Engineer: The target is the toxin CcdB: MPRYDVFAGRVEDNYLLDVQSDLLDNFKTRVVVPLLPVATVPPPMRKLHPIFEINGRKLVMATHLIATVPASELVESRLNLAKHHDDIVAALDMLFQGF

The starting design is an 89-residue minibinder: SSFGLEHITPQQLKQLRNIVRAAIIEARRKDPGISDKEILNRMLPIAADFMEKNGVLDKVKDPALRAEMREALLQIIGTKIAALIERLN

The two are predicted to dock like this:
Amino acid sequence: MPRYDVFAGRVEDNYLLDVQSDLLDNFKTRVVVPLLPVATVPPPMRKLHPIFEINGRKLVMATHLIATVPASELVESRLNLAKHHDDIVAALDMLFQGF
Amino acid sequence: SSFGLEHITPQQLKQLRNIVRAAIIEARRKDPGISDKEILNRMLPIAADFMEKNGVLDKVKDPALRAEMREALLQIIGTKIAALIERLN
């Protein structure tokens, strides 16, 4: 399962961004961050909440809502955000305070 | 089930980062050919021990839920440890 794949969320128009490292290959769960419609969330924080356009919609990477989900729930990849690697990593760095 | 970072404080994350960063540097100094996967395999127990020693999940009293949340938190932290390993290369 490629890192930065985007999957449908449990709620219509919500998505899940897979941020699991390829080095973590023995888990039945994946580390994901919700991608939420920009109109449905408070104003995004600077580098913590980057905005991506997916299928003509602006989605906020809700980095503070990072969580794990069963890999079986990630059925069909819609697209991959690897071209946004730097923005995704910067957001995760902000969440982990430079970790 | 889902779990985020709500049970570990920013101060604890900073302490853990410093411990893991030093351990990564030392592992590479002692074995310059060590793989990133082997380094990560060594860092995950360090992170788990840190969480236990600092009581990170002590407020979660249900043992089954605590074990599930421990694995989720360790996996989330492990993703950032992997990124740190790559950055320090």

How does it sit?

Analyst: Mainly on helix 3. Binder Q75 hydrogen-bonds to target Q20 and T29, binder I76 fills a largely hydrophobic patch, and binder K80 and R87 form salt bridges with target D93. Helix 1 leans on the target's C-terminus, and helix 2 meets target L23 and L24. Every structure and binding effect discussed here is computed rather than measured.

Engineer: P45 in helix 2 and R70 in helix 3 make no lasting target contact. Could P45A with R70K cost the binder some of its grip?

Analyst: No, the predicted grip stays about as before. Neither new side chain engages the target, which probably explains it. The starting design remains the parent, the one each new design is built from.

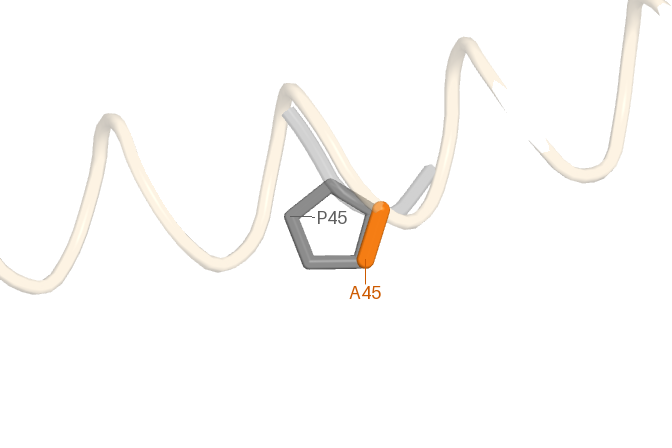
P45A, with the old side chain gray and the new one orange; target residues, blue in close-ups, are too distant to appear. Here and below, any dashes link polar atoms that lie close in one sampled model; the discussion ignores those that don't recur across predictions.

Engineer: In the binder's opening loop, L5 rests against target L95 and F96, while H7 has no steady partner. Weaker or stronger with L5I and H7V?

Analyst: Weaker, in the prediction. I5 keeps the same partners and V7 finds none. Binder T79 leaves target Q20, but that also happens in the previous design, so the contacts don't explain the drop.

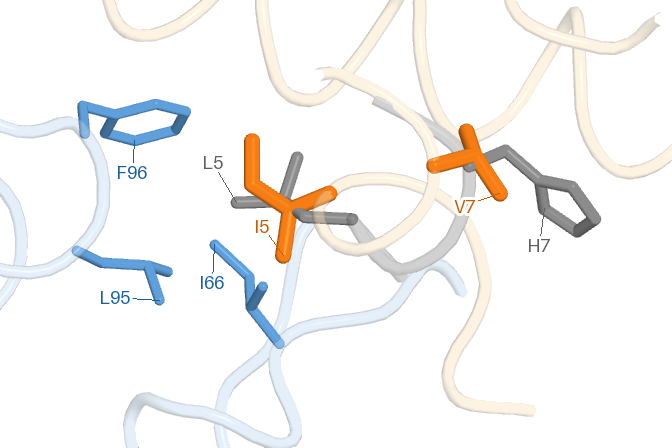
L5I and H7V, with target I66, L95 and F96.

Engineer: In helix 3, I76 nestles among target V31, I66, A67, T68 and F96, and binder R87 holds target D93 and the F99 backbone. Would I76K with R87Q leave binding unaffected?

Analyst: No, predicted binding drops sharply. The binder cannot be placed reliably, so its new contacts are unknown. Burying a charge in a hydrophobic patch is a likely cause, though removing the salt bridge may contribute.

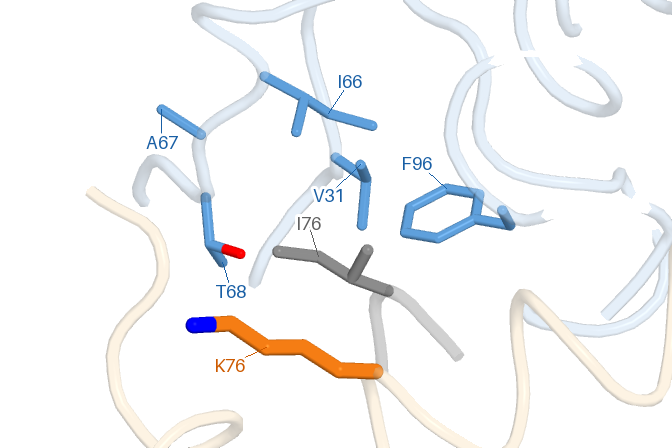
I76K, with target V31, I66, A67, T68 and F96.

Engineer: Binder F3, in the loop, grazes target I66, A67 and T68, and K37 in helix 2 pairs with target D25. Do F3I and K37N make the association less stable?

Analyst: Yes, it is modelled as less stable. I3 has no steady contact, and N37 only brushes target L23. Losing either the ring or the salt bridge could be responsible.

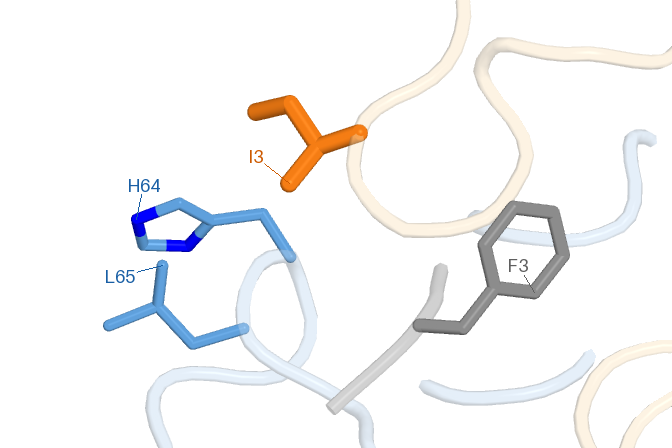
F3I, with the old binder laid onto the new pose, and target H64 and L65.

Engineer: Binder K80, in helix 3, pairs with target D93 and lies against target F96 and F99. Could K80Y, along with K37P at the salt bridge to target D25, loosen the grip?

Analyst: No, the predicted grip tightens greatly, and this design becomes the parent. Y80 settles among target I66, L92, L95 and F96, P37 meets target L23, and binder F3 gains backbone hydrogen bonds to target T68. Hydrophobic packing plausibly suits these surfaces better than lysine's charge, but neither substitution can be credited alone.

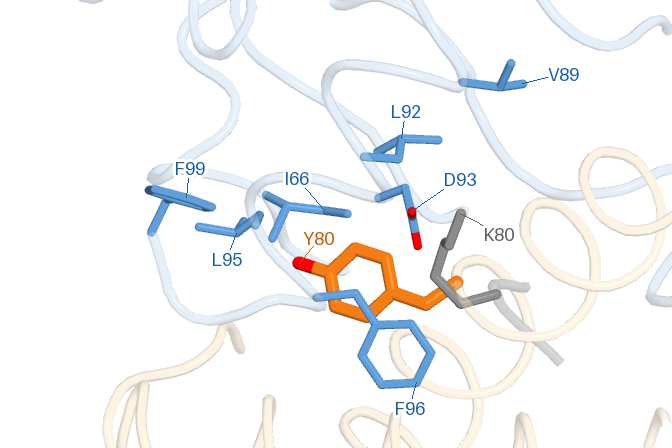
K80Y, with target I66, L92, D93, L95, F96 and F99.

Engineer: In this parent, R17 in helix 1 pairs with target D93 and touches target F96 and Q97. E86 in helix 3 bonds to target R3 and H85. Weaker or stronger with R17K and E86D?

Analyst: Weaker, as computed. K17 retains only target F96, and D86 loses its partners. Both charges are preserved, yet both salt bridges go, suggesting that reach and geometry matter.

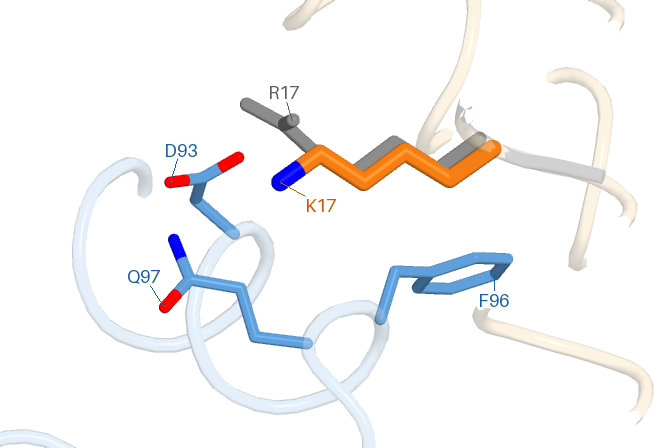
R17K, with target D93, F96 and Q97.

Engineer: Binder L5 now contacts target I66 and L95, and L13 in helix 1 contacts target F96. Is it true that L5I with L13M would leave binding unaffected?

Analyst: No, binding is predicted to fall steeply. M13 still reaches target F96, but I5 merely skims target I66, and the loop loses hydrogen bonds to target T68. Isoleucine's branching near the backbone may unsettle the loop, although methionine could share the blame.

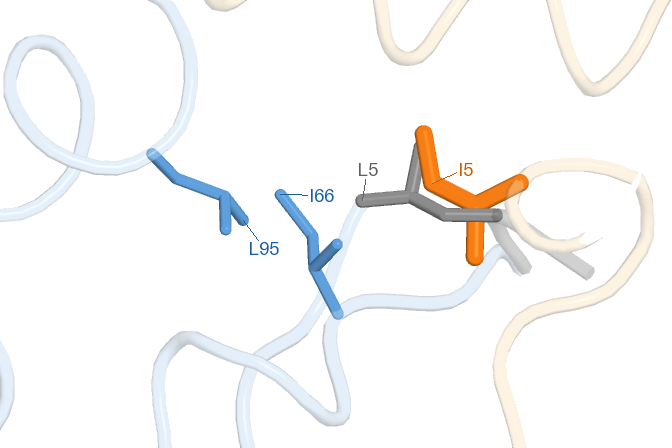
L5I, with target I66 and L95.

Engineer: Binder F3 bonds through its backbone to target T68, which A72 in helix 3 also touches. Do F3K and A72G destabilize the association?

Analyst: Yes, predicted stability falls. K3 and G72 both make only glancing contact, and the loop's bonds to target T68 disappear. The ring may help position the loop, while glycine removes a packing methyl group and tends to loosen helices.

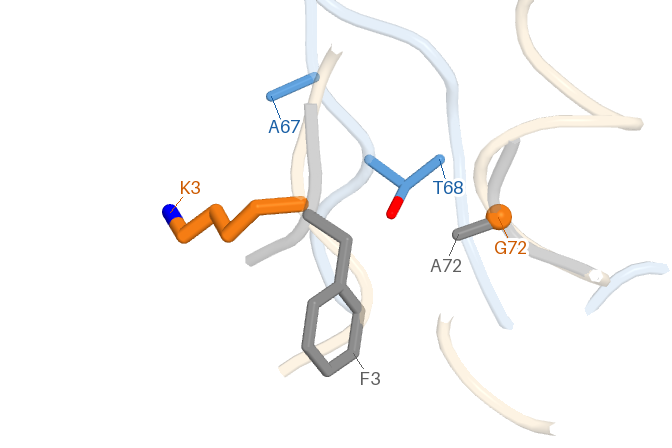
F3K and A72G, with target A67 and T68.

Engineer: Could F3N and R17Y, at the binder's links to target T68 and D93 respectively, cost it some grip?

Analyst: Yes, the modelled grip loosens greatly. N3 bonds to the backbone of target I66 instead, and Y17 touches only target Q97. A shifted loop and a missing salt bridge probably both count.

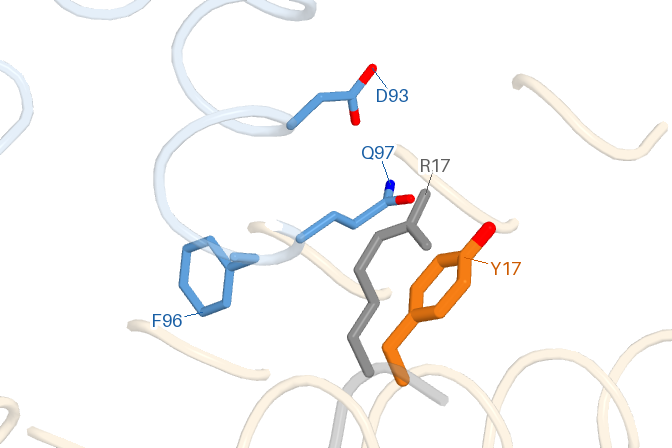
R17Y, with target D93, F96 and Q97.

Engineer: At the binder's tip, S1 brushes target T68, V69 and P70, while D36 in helix 2 grazes target L23. Weaker or stronger with S1Y and D36E?

Analyst: Weaker, by prediction. Both new residues remain marginal contacts, but binder S2 and F3 lose some hydrogen bonding to target T68. A bulky tip may disturb the loop, though the contacts leave this uncertain.

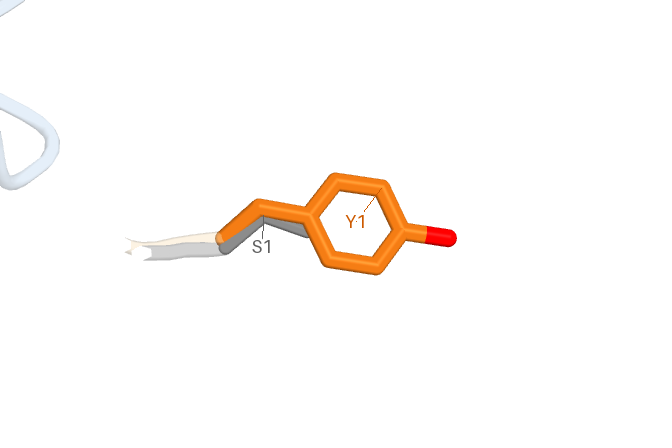
S1Y, with no target residue near enough to be drawn.

Engineer: Binder L13 and R17 both lie against target F96, with R17 also holding target D93. Would L13A with R17Y leave binding unchanged?

Analyst: No, a large drop is predicted. A13 scarcely reaches target F96, and Y17 hydrogen-bonds to target Q97 but cannot form a salt bridge. The new bond seems a poor exchange for the lost packing and charge.

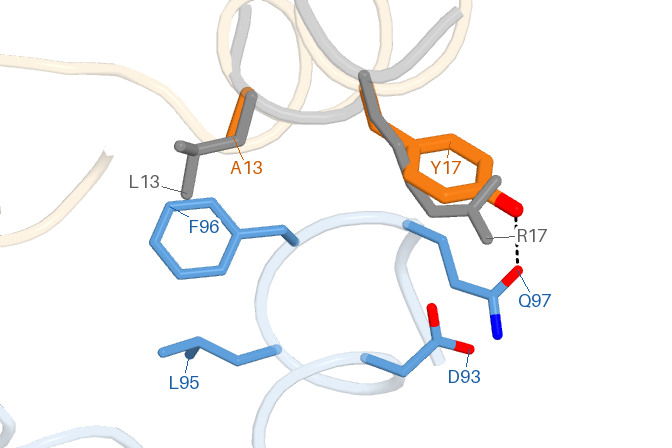
R17Y and L13A, with target D93, L95, F96 and Q97.

Engineer: Binder Y80 sits among target I66, L92, L95 and F96, and binder E86 holds target R3 and H85. Do Y80W and E86L make the association less stable?

Analyst: Yes, computed stability declines. W80 keeps those partners except target I66, while L86 just skims target H85. The lost salt bridge could account for this, so tryptophan's own effect is unclear.

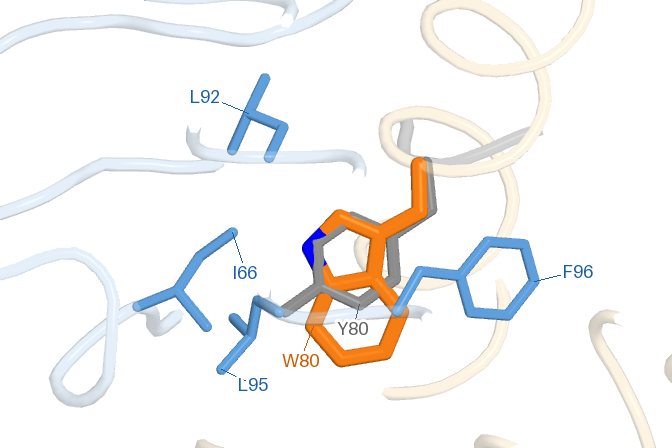
Y80W, with target I66, L92, L95 and F96.

Engineer: P10 in helix 1 rests on target G98. Could P10A, combined with F3N at the backbone link to target T68, weaken the grip?

Analyst: Yes, the grip is expected to loosen. A10 keeps its contact, but N3 again bonds to the backbone of target I66, and binder L5 leaves target I66 and L95. That suggests a displaced loop, without ruling out a role for proline.

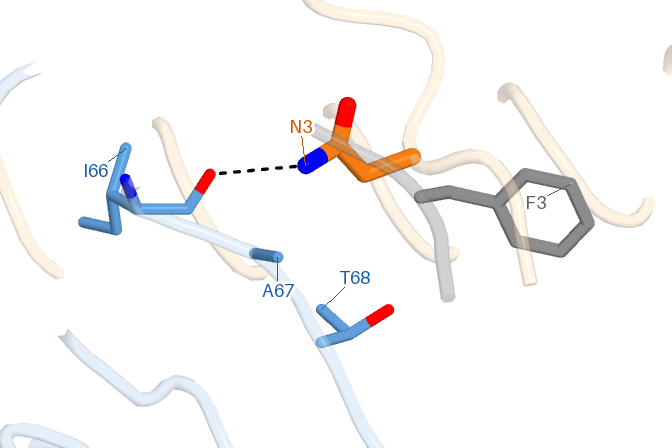
F3N, with target I66, A67 and T68.

Engineer: In helix 3, T79 meets target V19 and V31, and I81 meets target F96. Weaker or stronger with T79K and I81L?

Analyst: Much weaker in the prediction, with no dependable pose to read contacts from. A long, charged lysine probably fits badly against those valines, but the leucine's effect cannot be separated.

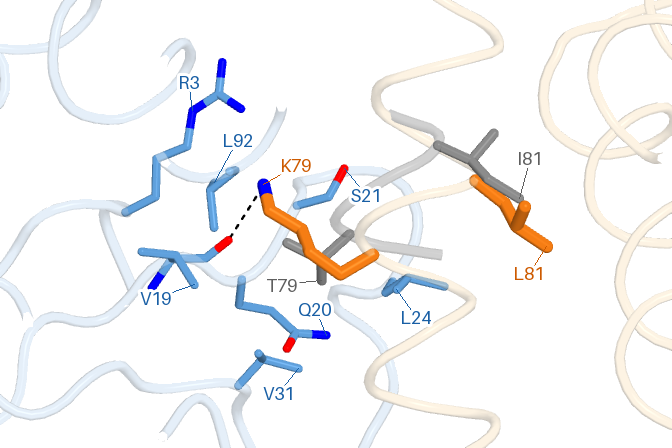
T79K and I81L, with target V19, Q20, V31 and L92.

Engineer: L16 in helix 1 touches target F96, and binder A72 touches target T68. Is it true that L16M with A72E would leave binding unaffected?

Analyst: No, predicted binding drops. E72 adds a hydrogen bond to target T68, but M16 loses contact, and binder Q75 loses packing against target T29 and T68. The larger glutamate may crowd Q75, a helical turn away.

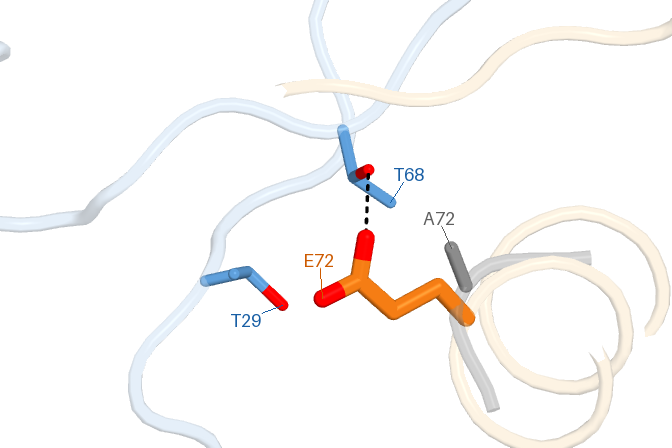
A72E, with target T29 and T68.

Engineer: Take F3Y, at the backbone link to target T68, with Y80L, in the pocket of target I66, L92, L95 and F96. Does the association become less stable?

Analyst: No, it is predicted to become more stable, and this design is the new parent. Y3 preserves the backbone bonds, and L80 contacts target L92, L95 and F96. Binder A83 shifts onto target L92, and binder L84 gains target F96. The smaller leucine may let helix 3 settle closer, though the tyrosine could also help.

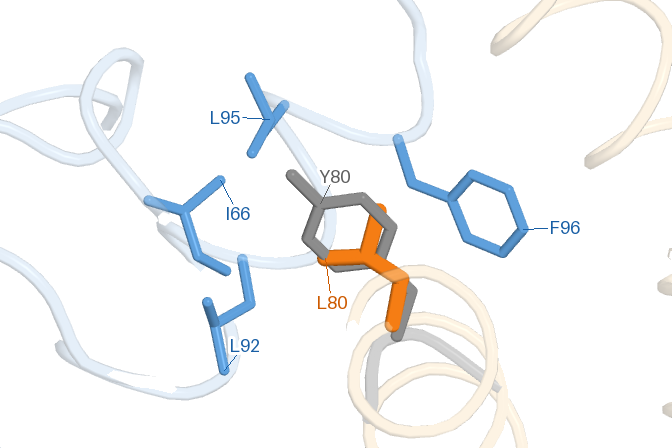
Y80L, with target I66, L92, L95 and F96.

Engineer: Binder R17 and R87 both pair with target D93, and R87 also lies along target V89 and A90. Could R17V and R87A cost some grip?

Analyst: Yes, the computed grip loosens. V17 still touches target F96 and Q97, and A87 touches target D93, but neither offers a charge. New contacts with target Q97 apparently fail to replace the salt bridges.

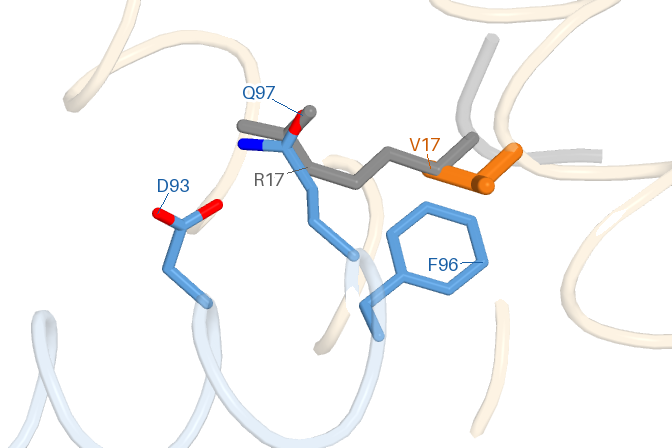
R17V, with target D93, F96 and Q97.

Engineer: Binder I76 contacts target V31, I66, A67 and T68, while A82, also in helix 3, grazes target S21 and L23. Weaker or stronger with I76L and A82K?

Analyst: Neither: predicted binding is about the same, so the parent stays. L76 keeps target I66 and A67. K82 lies against target S21 and L23 but approaches the like charge of target R3. Gains and losses may cancel.

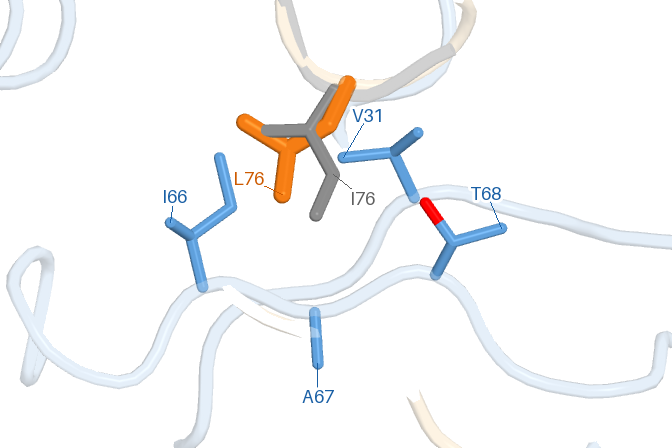
I76L, with target V31, I66, A67 and T68.

Engineer: Which design comes out best overall?

Analyst: The one carrying F3Y, K37P and K80L relative to the start. It is predicted to bind far better, with a confidently modelled interface. Its sequence is: SSYGLEHITPQQLKQLRNIVRAAIIEARRKDPGISDPEILNRMLPIAADFMEKNGVLDKVKDPALRAEMREALLQIIGTLIAALIERLN

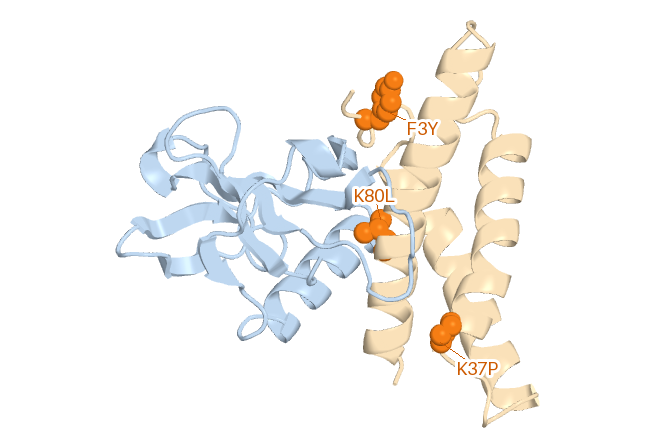
The final complex, with the target pale blue, the binder pale orange and side chains that differ from the start as orange spheres.

Engineer: What does CcdB want from a binder?

Analyst: The substitutions come in pairs, so preferences at single positions are inferences. The predictions favor hydrophobic cover for target L92, L95 and F96: leucine or tyrosine at binder position 80, supported by binder L13, L16, I81 and L84. They favor isoleucine or leucine at binder 76 and a small, uncharged residue at 79, beside the hydrogen bonds of binder Q75. Binder P37 and L40 cover target L23.

Around that core, they favor long charged side chains: binder R17 and R87 for target D93, and binder E86 for target R3. In the binder's loop, an aromatic residue at 3 and leucine at 5 appear to support backbone pairing with target T68. They argue against lysine at binder 76 or 79, shortening or neutralizing those salt-bridging residues, and substitutions that pull the loop away from target T68.